Student: The target is gamma-glutamylcyclotransferase from Oceanidesulfovibrio.

Target sequence: MSHHPSSNESALRVFVYGTLKHGYGNHFRLCLEYLQRIPGLVRGRVVDRPEGFPTLFVPMTDILAAGTPDMHADCRLTDTPAFQEVPAGNPADVHCPPPPAPWRYVAGEIYTFGDGTRRLRELDMLEDFIPNEPSMYCRVVLRVHTSQGTLPCWAYISPHSARFEAEHAGSP

Starting nanobody, numbered sequentially along the chain: QVQLQESGGGLVQAGGSLRLSCVASGRDISKYIYVWFRQAPGKERKFVAAIYRTIIIYAESVKGRFTISRDNAKNTVHLQMNSLKPEDTAVYYCHSVRPRSFVSYWGKGTQVTVSS

Computed backbone of the complex, before any changes:
């Protein structure tokens, strides 16, 4: 028996961090219909904005791809073979070294959805991301560390990670 | 604080049309997502359509029959319902959600009844 979506559609994985990981179900029925939800870690820094929203910054080298207007292609993108590399070590292991400053491990959850194209459009709306327009956040693919290895997932992050990295180089 | 008031519901024959309106008032109302939900008797509330900036989403059951639109000058969201069927009978609710936050508001609903 296949565990994949229909032949026309890939499963959509999204990494959700901070207070966002608990709020989706109250506003759209979308989050209540996920297929799986598991813990994950990324390298980054979360900064609370004055508006009360968390914002994630990540190392530029951790960004594998950026979101486009083509939702079907974006849904399939996390299945790209090159993204399936498994890094060494488990970040939760006490023997795994911390990431280099200014980065830390950021905890969140991976949501897996069926009907990925519709779900991705709905999530872009909720996260205020519009491809090719100025917005507070961008959508990128990150490798997310889990207890069983890494998964490439979409995530909504600050568009200013390069600036953050330059301004905070070496700061703990 | 956002308040939402729906209007335009009523009784209509199958094949007919209705236009629902949702008037929003309060702070930052231009920054919200606006959503129509409907609830048939004894059923859970179901998504119908949403509008935010340039993005519009429809439930599959209403595509091609319903059109959501927004008049920012009047702070009003409309749902034009054409080719109505008895299964469209429900209370229709306007709902607003601020992106990235979980601040949301519901209207009181407006009854739509489609007779066969």
């Amino acid at each position: 028996m296949s565990h994949h979506p229909s032949s026309n559609e890939s499963a959509l994985r999204v990494f959700v961090y901070g207070t966002l990981k608990h709020g989706y179900g109250n506003h759209f029925r979308l989050c209540l219909e996920y297929l799986q939800r598991i813990p994950g870690l990324v390298r980054g820094r979360v900064v609370d904005r004055p508006e009360g929203f968390p914002t994630l910054f990540v190392p530029m080298t951790d960004i594998l791809a950026a979101g486009t207007p083509d939702m079907h292609a974006d849904c399939r993108l996390t299945d790209t073979p090159a993204f399936q590399e498994v890094p060494a070590g488990n970040p939760a292991d006490v023997h795994c070294p911390p990431p280099p400053a200014p980065w830390r491990y950021v905890a969140g959850e991976i949501y897996t959805f069926g009907d990925g194209t519709r779900r991705l459009r709905e999530l872009d709306m909720l996260e205020d991301f519009i491809p090719n327009e100025p917005s507070m956040y961008c959508r990128v693919v990150l490798r997310v560390h889990t207890s069983q290895g890494t998964l490439p997932c979409w995530a909504y992050i600050s568009p200013h990670s390069a600036r953050f990295e330059a301004e905070h180089a070496g700061s703990p | 604080q956002v308040q939402l008031q729906e209007s335009g519901g009523g009784l209509v024959q199958a094949g007919g049309s209705l236009r629902l309106s949702c008037v929003a008032s309060g702070r930052d109302i231009s920054k919200y997502i606006y959503v129509w939900f409907r609830q048939a008797p004894g059923k859970e509330r179901k998504f119908v359509a949403a509008i935010y900036r340039t993005i519009i989403i429809y439930a599959e059951s209403v595509k091609g029959r319903f059109t959501i639109s927004r008049d920012n000058a009047k702070n009003t969201v409309h749902l034009q319902m054409n080719s109505l069927k008895p299964e469209d009978t429900a209370v229709y609710y306007c709902h607003s959600v601020r992106p990235r936050s979980f601040v949301s508001y519901w209207g009181k609903g407006t009854q739509v009844t489609v007779s066969s």

Tutor: All structures and outcomes here come from computation, and none is an experimental measurement.

Student: What does F102Y do in the first round?

Tutor: The modelled interface is about as good as before, so the starting design remains the baseline. In the binder's CDR3, Phe102 rests against the target's Leu20, Gly23, Tyr24 and His27. Tyrosine keeps Tyr24 and His27, trades the others for Phe28 and Leu126, and hydrogen-bonds to Glu127. The gains and losses may simply cancel.

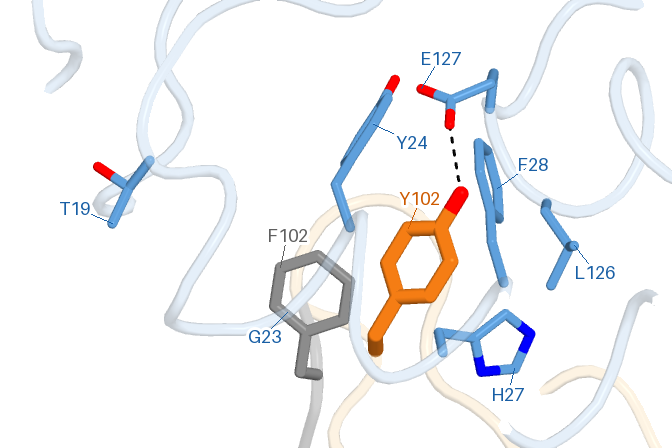
F102Y near target Tyr24, His27 and Glu127, with the old side chain gray, the new one orange and target residues blue. Here and below, any dashes link polar atoms that lie close in one sampled model; a bond that most other predictions lack is treated as absent in the text.

Student: What about I55L+R100K?

Tutor: The predicted effect is positive, and this becomes the baseline. In CDR2, Ile55 touches target Arg121 and Met125, whereas leucine lies against Asp124, Met125 and Ile130. In CDR3, Lys100 preserves arginine's salt bridge to target Glu127, its backbone hydrogen bond with Leu126 and its packing on Phe53 and Tyr137. It gives up hydrogen bonds to Tyr17 and the Pro54 backbone but reaches Met136. Binder Phe102 also loses target Leu20. Better nonpolar fit could explain the gain, though neither swap can be credited alone.

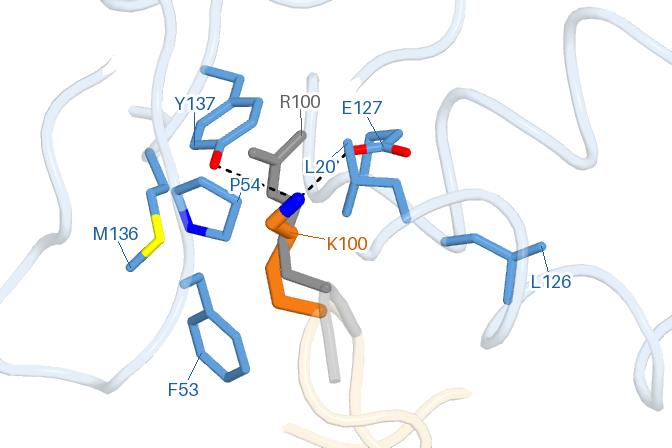
R100K with target Phe53, Glu127, Met136 and Tyr137.

Student: And Y52N?

Tutor: The modelled interface deteriorates sharply, and the baseline stands. Tyr52 in CDR2 lies against target Met125 and Asp128 and hydrogen-bonds to the latter. With asparagine, no reliable binding arrangement emerges. Asparagine can form hydrogen bonds too, but it probably lacks the reach and broad surface needed here.

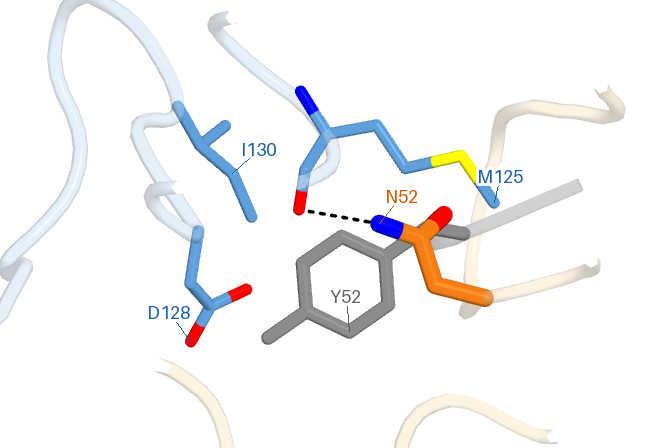
Y52N with target Met125, Asp128 and Ile130.

Student: How does I33L+S101G fare?

Tutor: It is predicted to bind more weakly, so both swaps are dropped. Ile33 in CDR1 sits against target Met125 and Leu126, but the variant docks differently, with Leu33 on Cys31. Position 101 in CDR3 only grazes the target as either serine or glycine. Altered branching at 33 or a looser CDR3 might cause the shift.

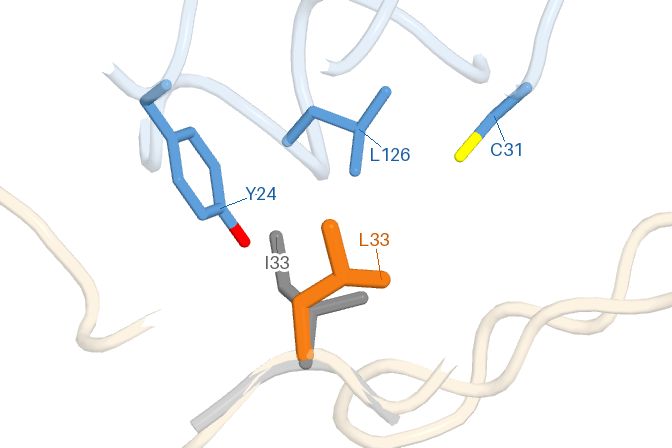
I33L with target Tyr24, Cys31 and Leu126, the old binder overlaid on the new pose.

Student: What happens with Y52N+T54S?

Tutor: The predicted effect is strongly negative, with no dependable pose, and the baseline stays. Thr54 in CDR2 only brushes target Ile130 and Glu133, while Tyr52 supplies the contacts with Met125 and Asp128. Y52N alone is similarly damaging, so this says little about serine.

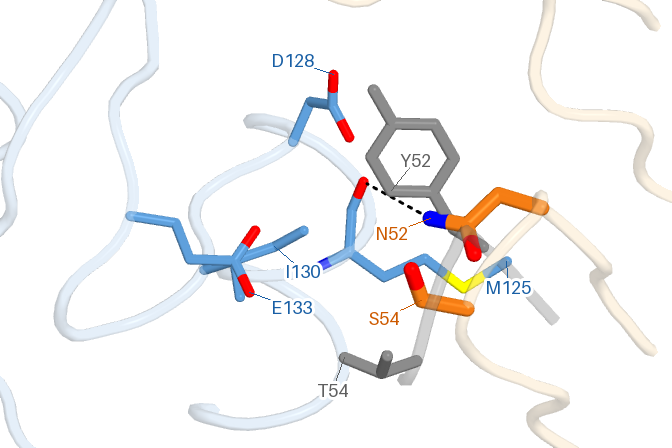
Y52N+T54S with target Met125, Asp128, Ile130 and Glu133.

Student: And I51F+Y52L?

Tutor: This pair is predicted to bind much more weakly and is discarded. Ile51 in CDR2 hardly meets target Met125, and the variant has no convincing placement. Leucine at 52 is hydrophobic but cannot reproduce tyrosine's hydrogen bond to target Asp128. The bulkier Phe51 might also disturb the loop.

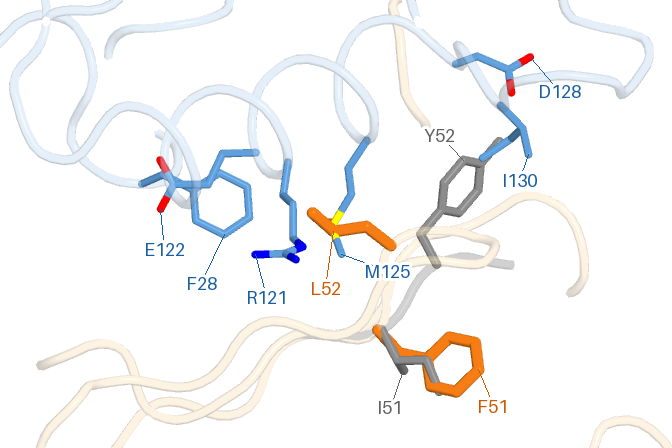
I51F+Y52L overlaid on the earlier design's pose, with target Phe28, Met125, Asp128 and Ile130.

Student: What does V97I do?

Tutor: The modelled interface improves, and Ile97 joins the baseline. This CDR3 position contacts target His27 both before and after. With no new partner to explain the gain, the likeliest reading is that the extra methylene fills the space beside the histidine ring more snugly.

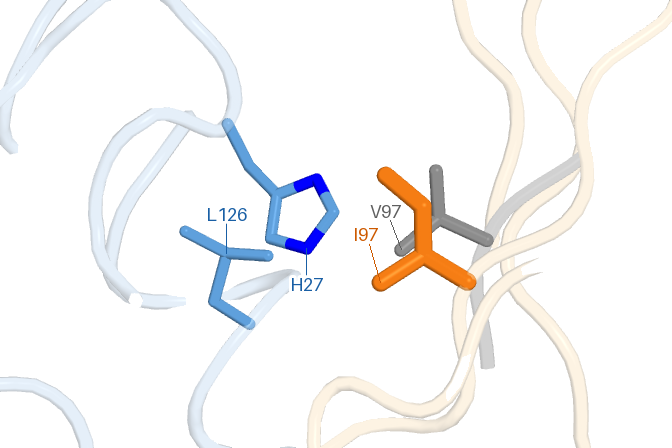
V97I with target His27 and Leu126.

Student: How about R98L+F102Y?

Tutor: The predicted effect is negative, so neither is kept. Position 98 in CDR3 has no consistent target contact with either side chain. Tyr102 again hydrogen-bonds to target Glu127 and picks up Leu20, but loses Thr19 and His27, which Phe102 touches in this baseline. Binder Ala50 also loses target Phe28. The lost packing may matter, but so may an indirect effect of Leu98.

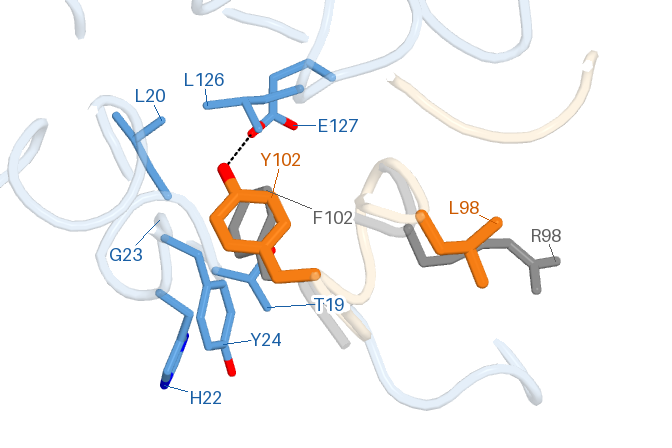
R98L+F102Y, viewed around target Thr19, Leu20, Tyr24, Leu126 and Glu127.

Student: And T54S+R98L?

Tutor: Predicted binding is essentially unchanged, as is the baseline. Ser54 hydrogen-bonds to target Glu133, which threonine only skims, and binder Lys100 gains contact with target Met136. Leu98 still has no lasting partner on the target. The contacts don't explain why these additions bring no benefit.

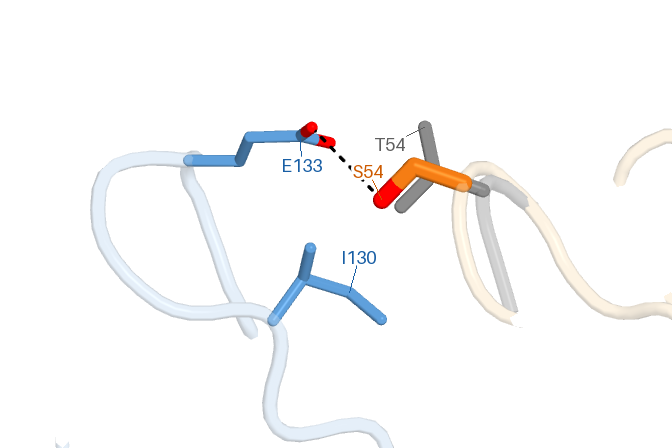
T54S with target Ile130 and Glu133.

Student: What comes of K100P+F102G?

Tutor: The modelled interface deteriorates severely, and the pair is set aside. No credible pose remains. Proline lacks both the charge Lys100 offers target Glu127 and a backbone NH for hydrogen bonding. Glycine removes the ring that rests on target Thr19, Tyr24, His27 and Leu126. Either loss could be costly.

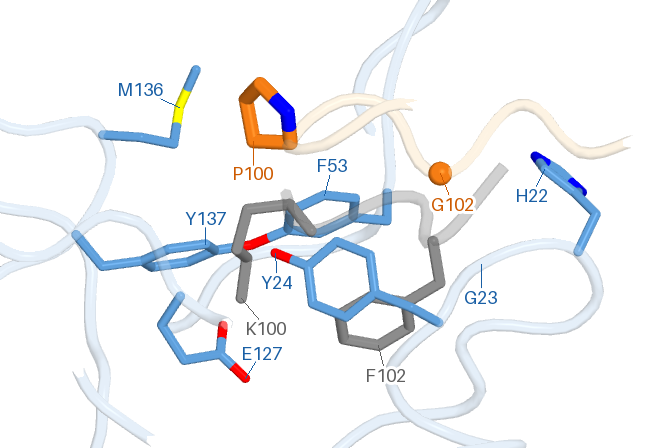
K100P+F102G with target Tyr24, Phe53, Glu127 and Tyr137.

Student: What about Y52G+F102Y?

Tutor: Much weaker binding is predicted, so the baseline holds. Tyr52 covers target Met125, Asp128 and Ile130, whereas glycine scarcely reaches Met125. Binder Arg53 loses its salt bridge to target Glu133, and binder Phe47 and Ala50 come away from target Phe28. Tyr102 bonds to target Glu127 but leaves Thr19 and His27. Given the earlier rounds, removing Tyr52 is the likelier cause, though it isn't isolated here.

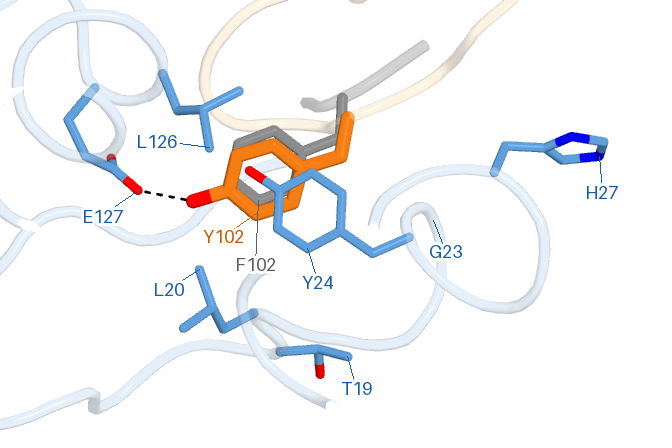
F102Y with target Thr19, Tyr24, His27, Leu126 and Glu127.

Student: And I29V+T54S?

Tutor: This variant is predicted to bind more tightly, and both swaps enter the baseline. Position 29 in CDR1 makes no persistent target contact as isoleucine or valine. Ser54 again forms the hydrogen bond to target Glu133 that threonine lacks. That is a plausible source of the gain, but an indirect contribution from Val29 remains possible.

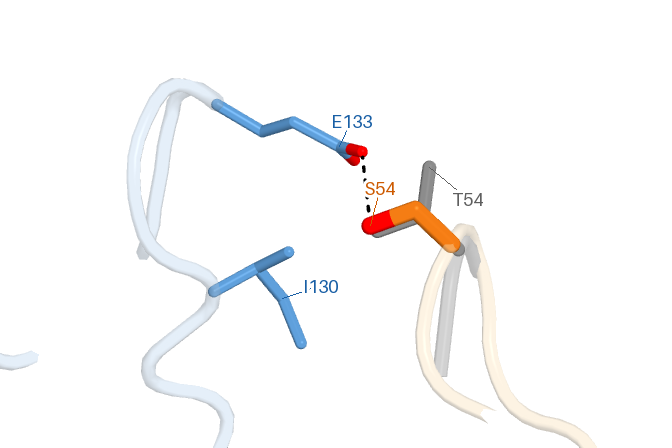
T54S beside target Ile130 and Glu133.

Student: What does L55E do?

Tutor: Its predicted effect is strongly negative, and leucine stays. Leu55 nestles against target Asp124, Met125 and Ile130, while glutamate makes only glancing contact with Arg121 and Met125. Binder Tyr52 loses target Ile130, and binder Arg53 loses its bonds to target Glu133 and the Pro134 backbone. A negative charge probably suits neither the greasy patch nor the nearby Asp124.

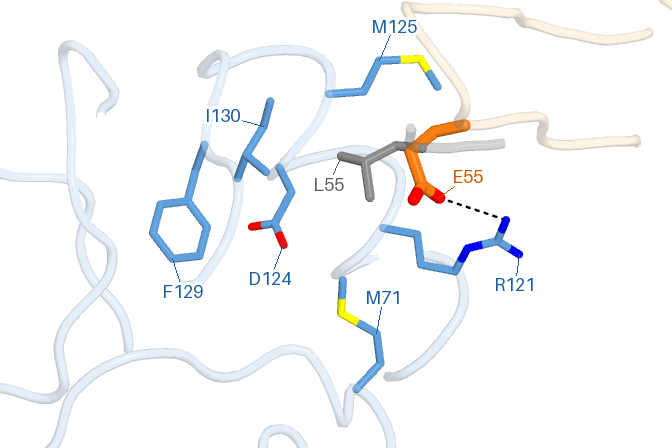
L55E with target Arg121, Asp124, Met125 and Ile130.

Student: How does I33M+S101Y turn out?

Tutor: The modelled interface deteriorates greatly, leaving the baseline in place. Ile33 packs against target Met125 and Leu126, Ser101 has no regular partner, and the variant finds no trustworthy pose. Methionine may fit less well than compact isoleucine, or tyrosine may crowd CDR3. Both rounds that alter 33 also alter 101, so their effects can't be separated.

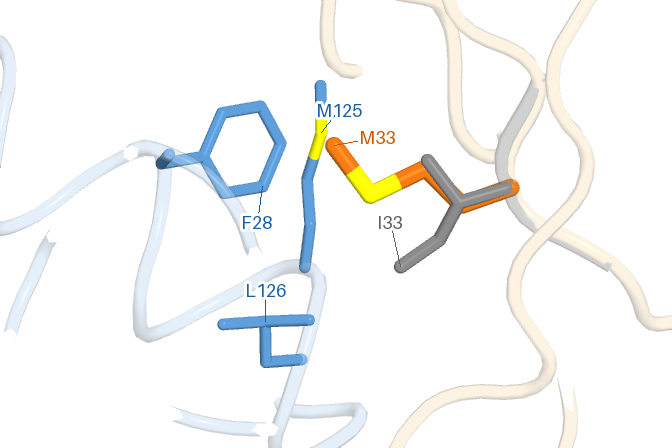
I33M overlaid on the earlier design's pose, with target Phe28, Met125 and Leu126.

Student: What about S54T?

Tutor: It is predicted to bind more weakly, so serine is retained. Threonine loses the hydrogen bond to target Glu133 and only brushes that residue and Ile130. A new salt bridge between the binder's framework Glu44 and target Arg29 doesn't compensate. This reversal isolates position 54 and supports serine's part in the earlier gain, perhaps because threonine's methyl group hinders placement of the hydroxyl. It also hints that Leu98 masks that benefit in T54S+R98L.

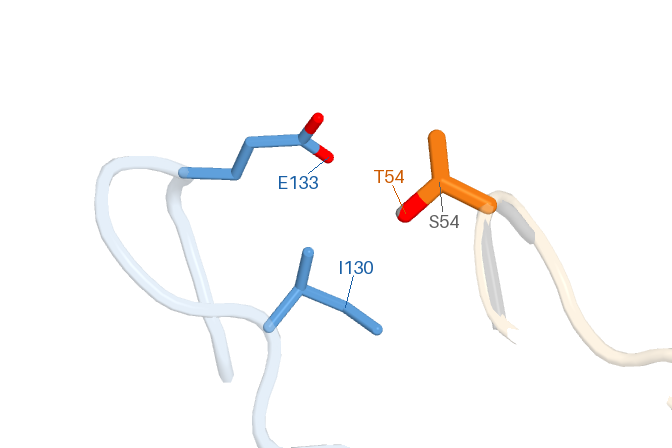
S54T with target Ile130 and Glu133.

Student: And S54Y+S104H?

Tutor: The predicted effect is heavily negative, and neither swap is adopted. Tyr54 leans on target Ile130 but forfeits the hydrogen bond to Glu133. In CDR3, His104 packs against target His27, which serine only grazes. Added packing is evidently not enough. The lost bond may contribute, as may the bulk of either ring.

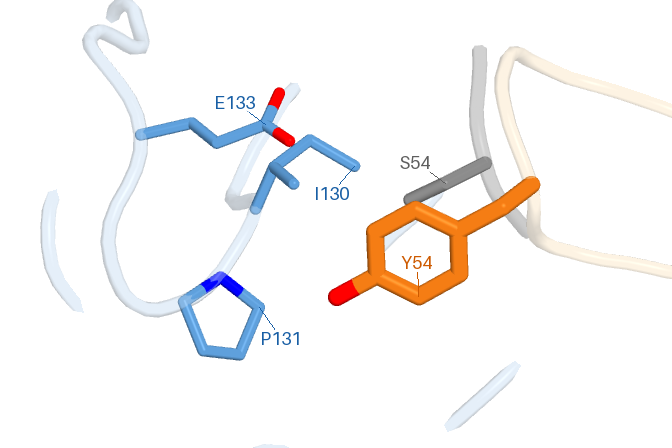
S54Y with target Ile130, Pro131 and Glu133.

Student: Which design comes out best overall?

Tutor: The one carrying I29V+T54S+I55L+V97I+R100K. It is predicted to bind much more tightly than the starting nanobody, with moderate confidence in the modelled interface.

Its sequence is: QVQLQESGGGLVQAGGSLRLSCVASGRDVSKYIYVWFRQAPGKERKFVAAIYRSLIIYAESVKGRFTISRDNAKNTVHLQMNSLKPEDTAVYYCHSIRPKSFVSYWGKGTQVTVSS

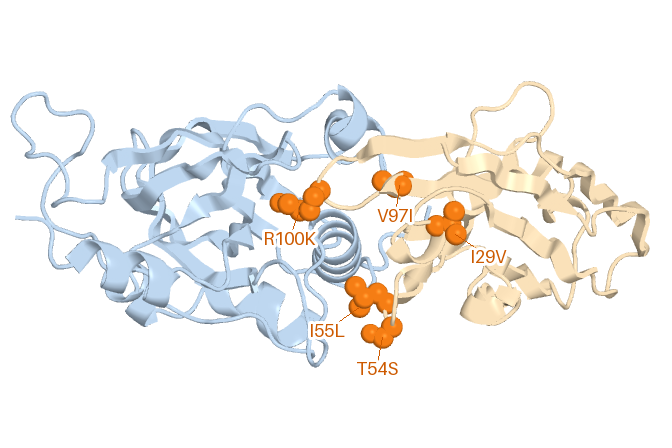
The whole final complex, with the target pale blue, the binder pale orange and side chains that differ from the start as orange spheres.

Student: What does this target want from a binder?

Tutor: The predictions favor hydrophobic cover around the target's helical Met125 and Leu126, supplied by binder Ile33, Ala50, Tyr52, Leu55 and Ile57. Tyr52 looks especially important, combining a broad ring with a hydrogen bond to target Asp128. Around that patch, the target's acidic residues suit positive charges and hydrogen-bond donors: binder Arg53 for Asp128 and Glu133, a small Ser54 for Glu133, and Lys100 for Glu127.

Near target Tyr24, His27 and Phe28, the models favor nonpolar packing from binder Ile97, Phe102 and framework Phe47. Tyrosine at 102 offers no predicted advantage.

The predictions argue against shrinking Tyr52, putting an acid at 55, or returning to threonine at 54. From paired swaps only, they also discourage tyrosine at 54, stripping Lys100 and Phe102, and altering Ile33 together with Ser101.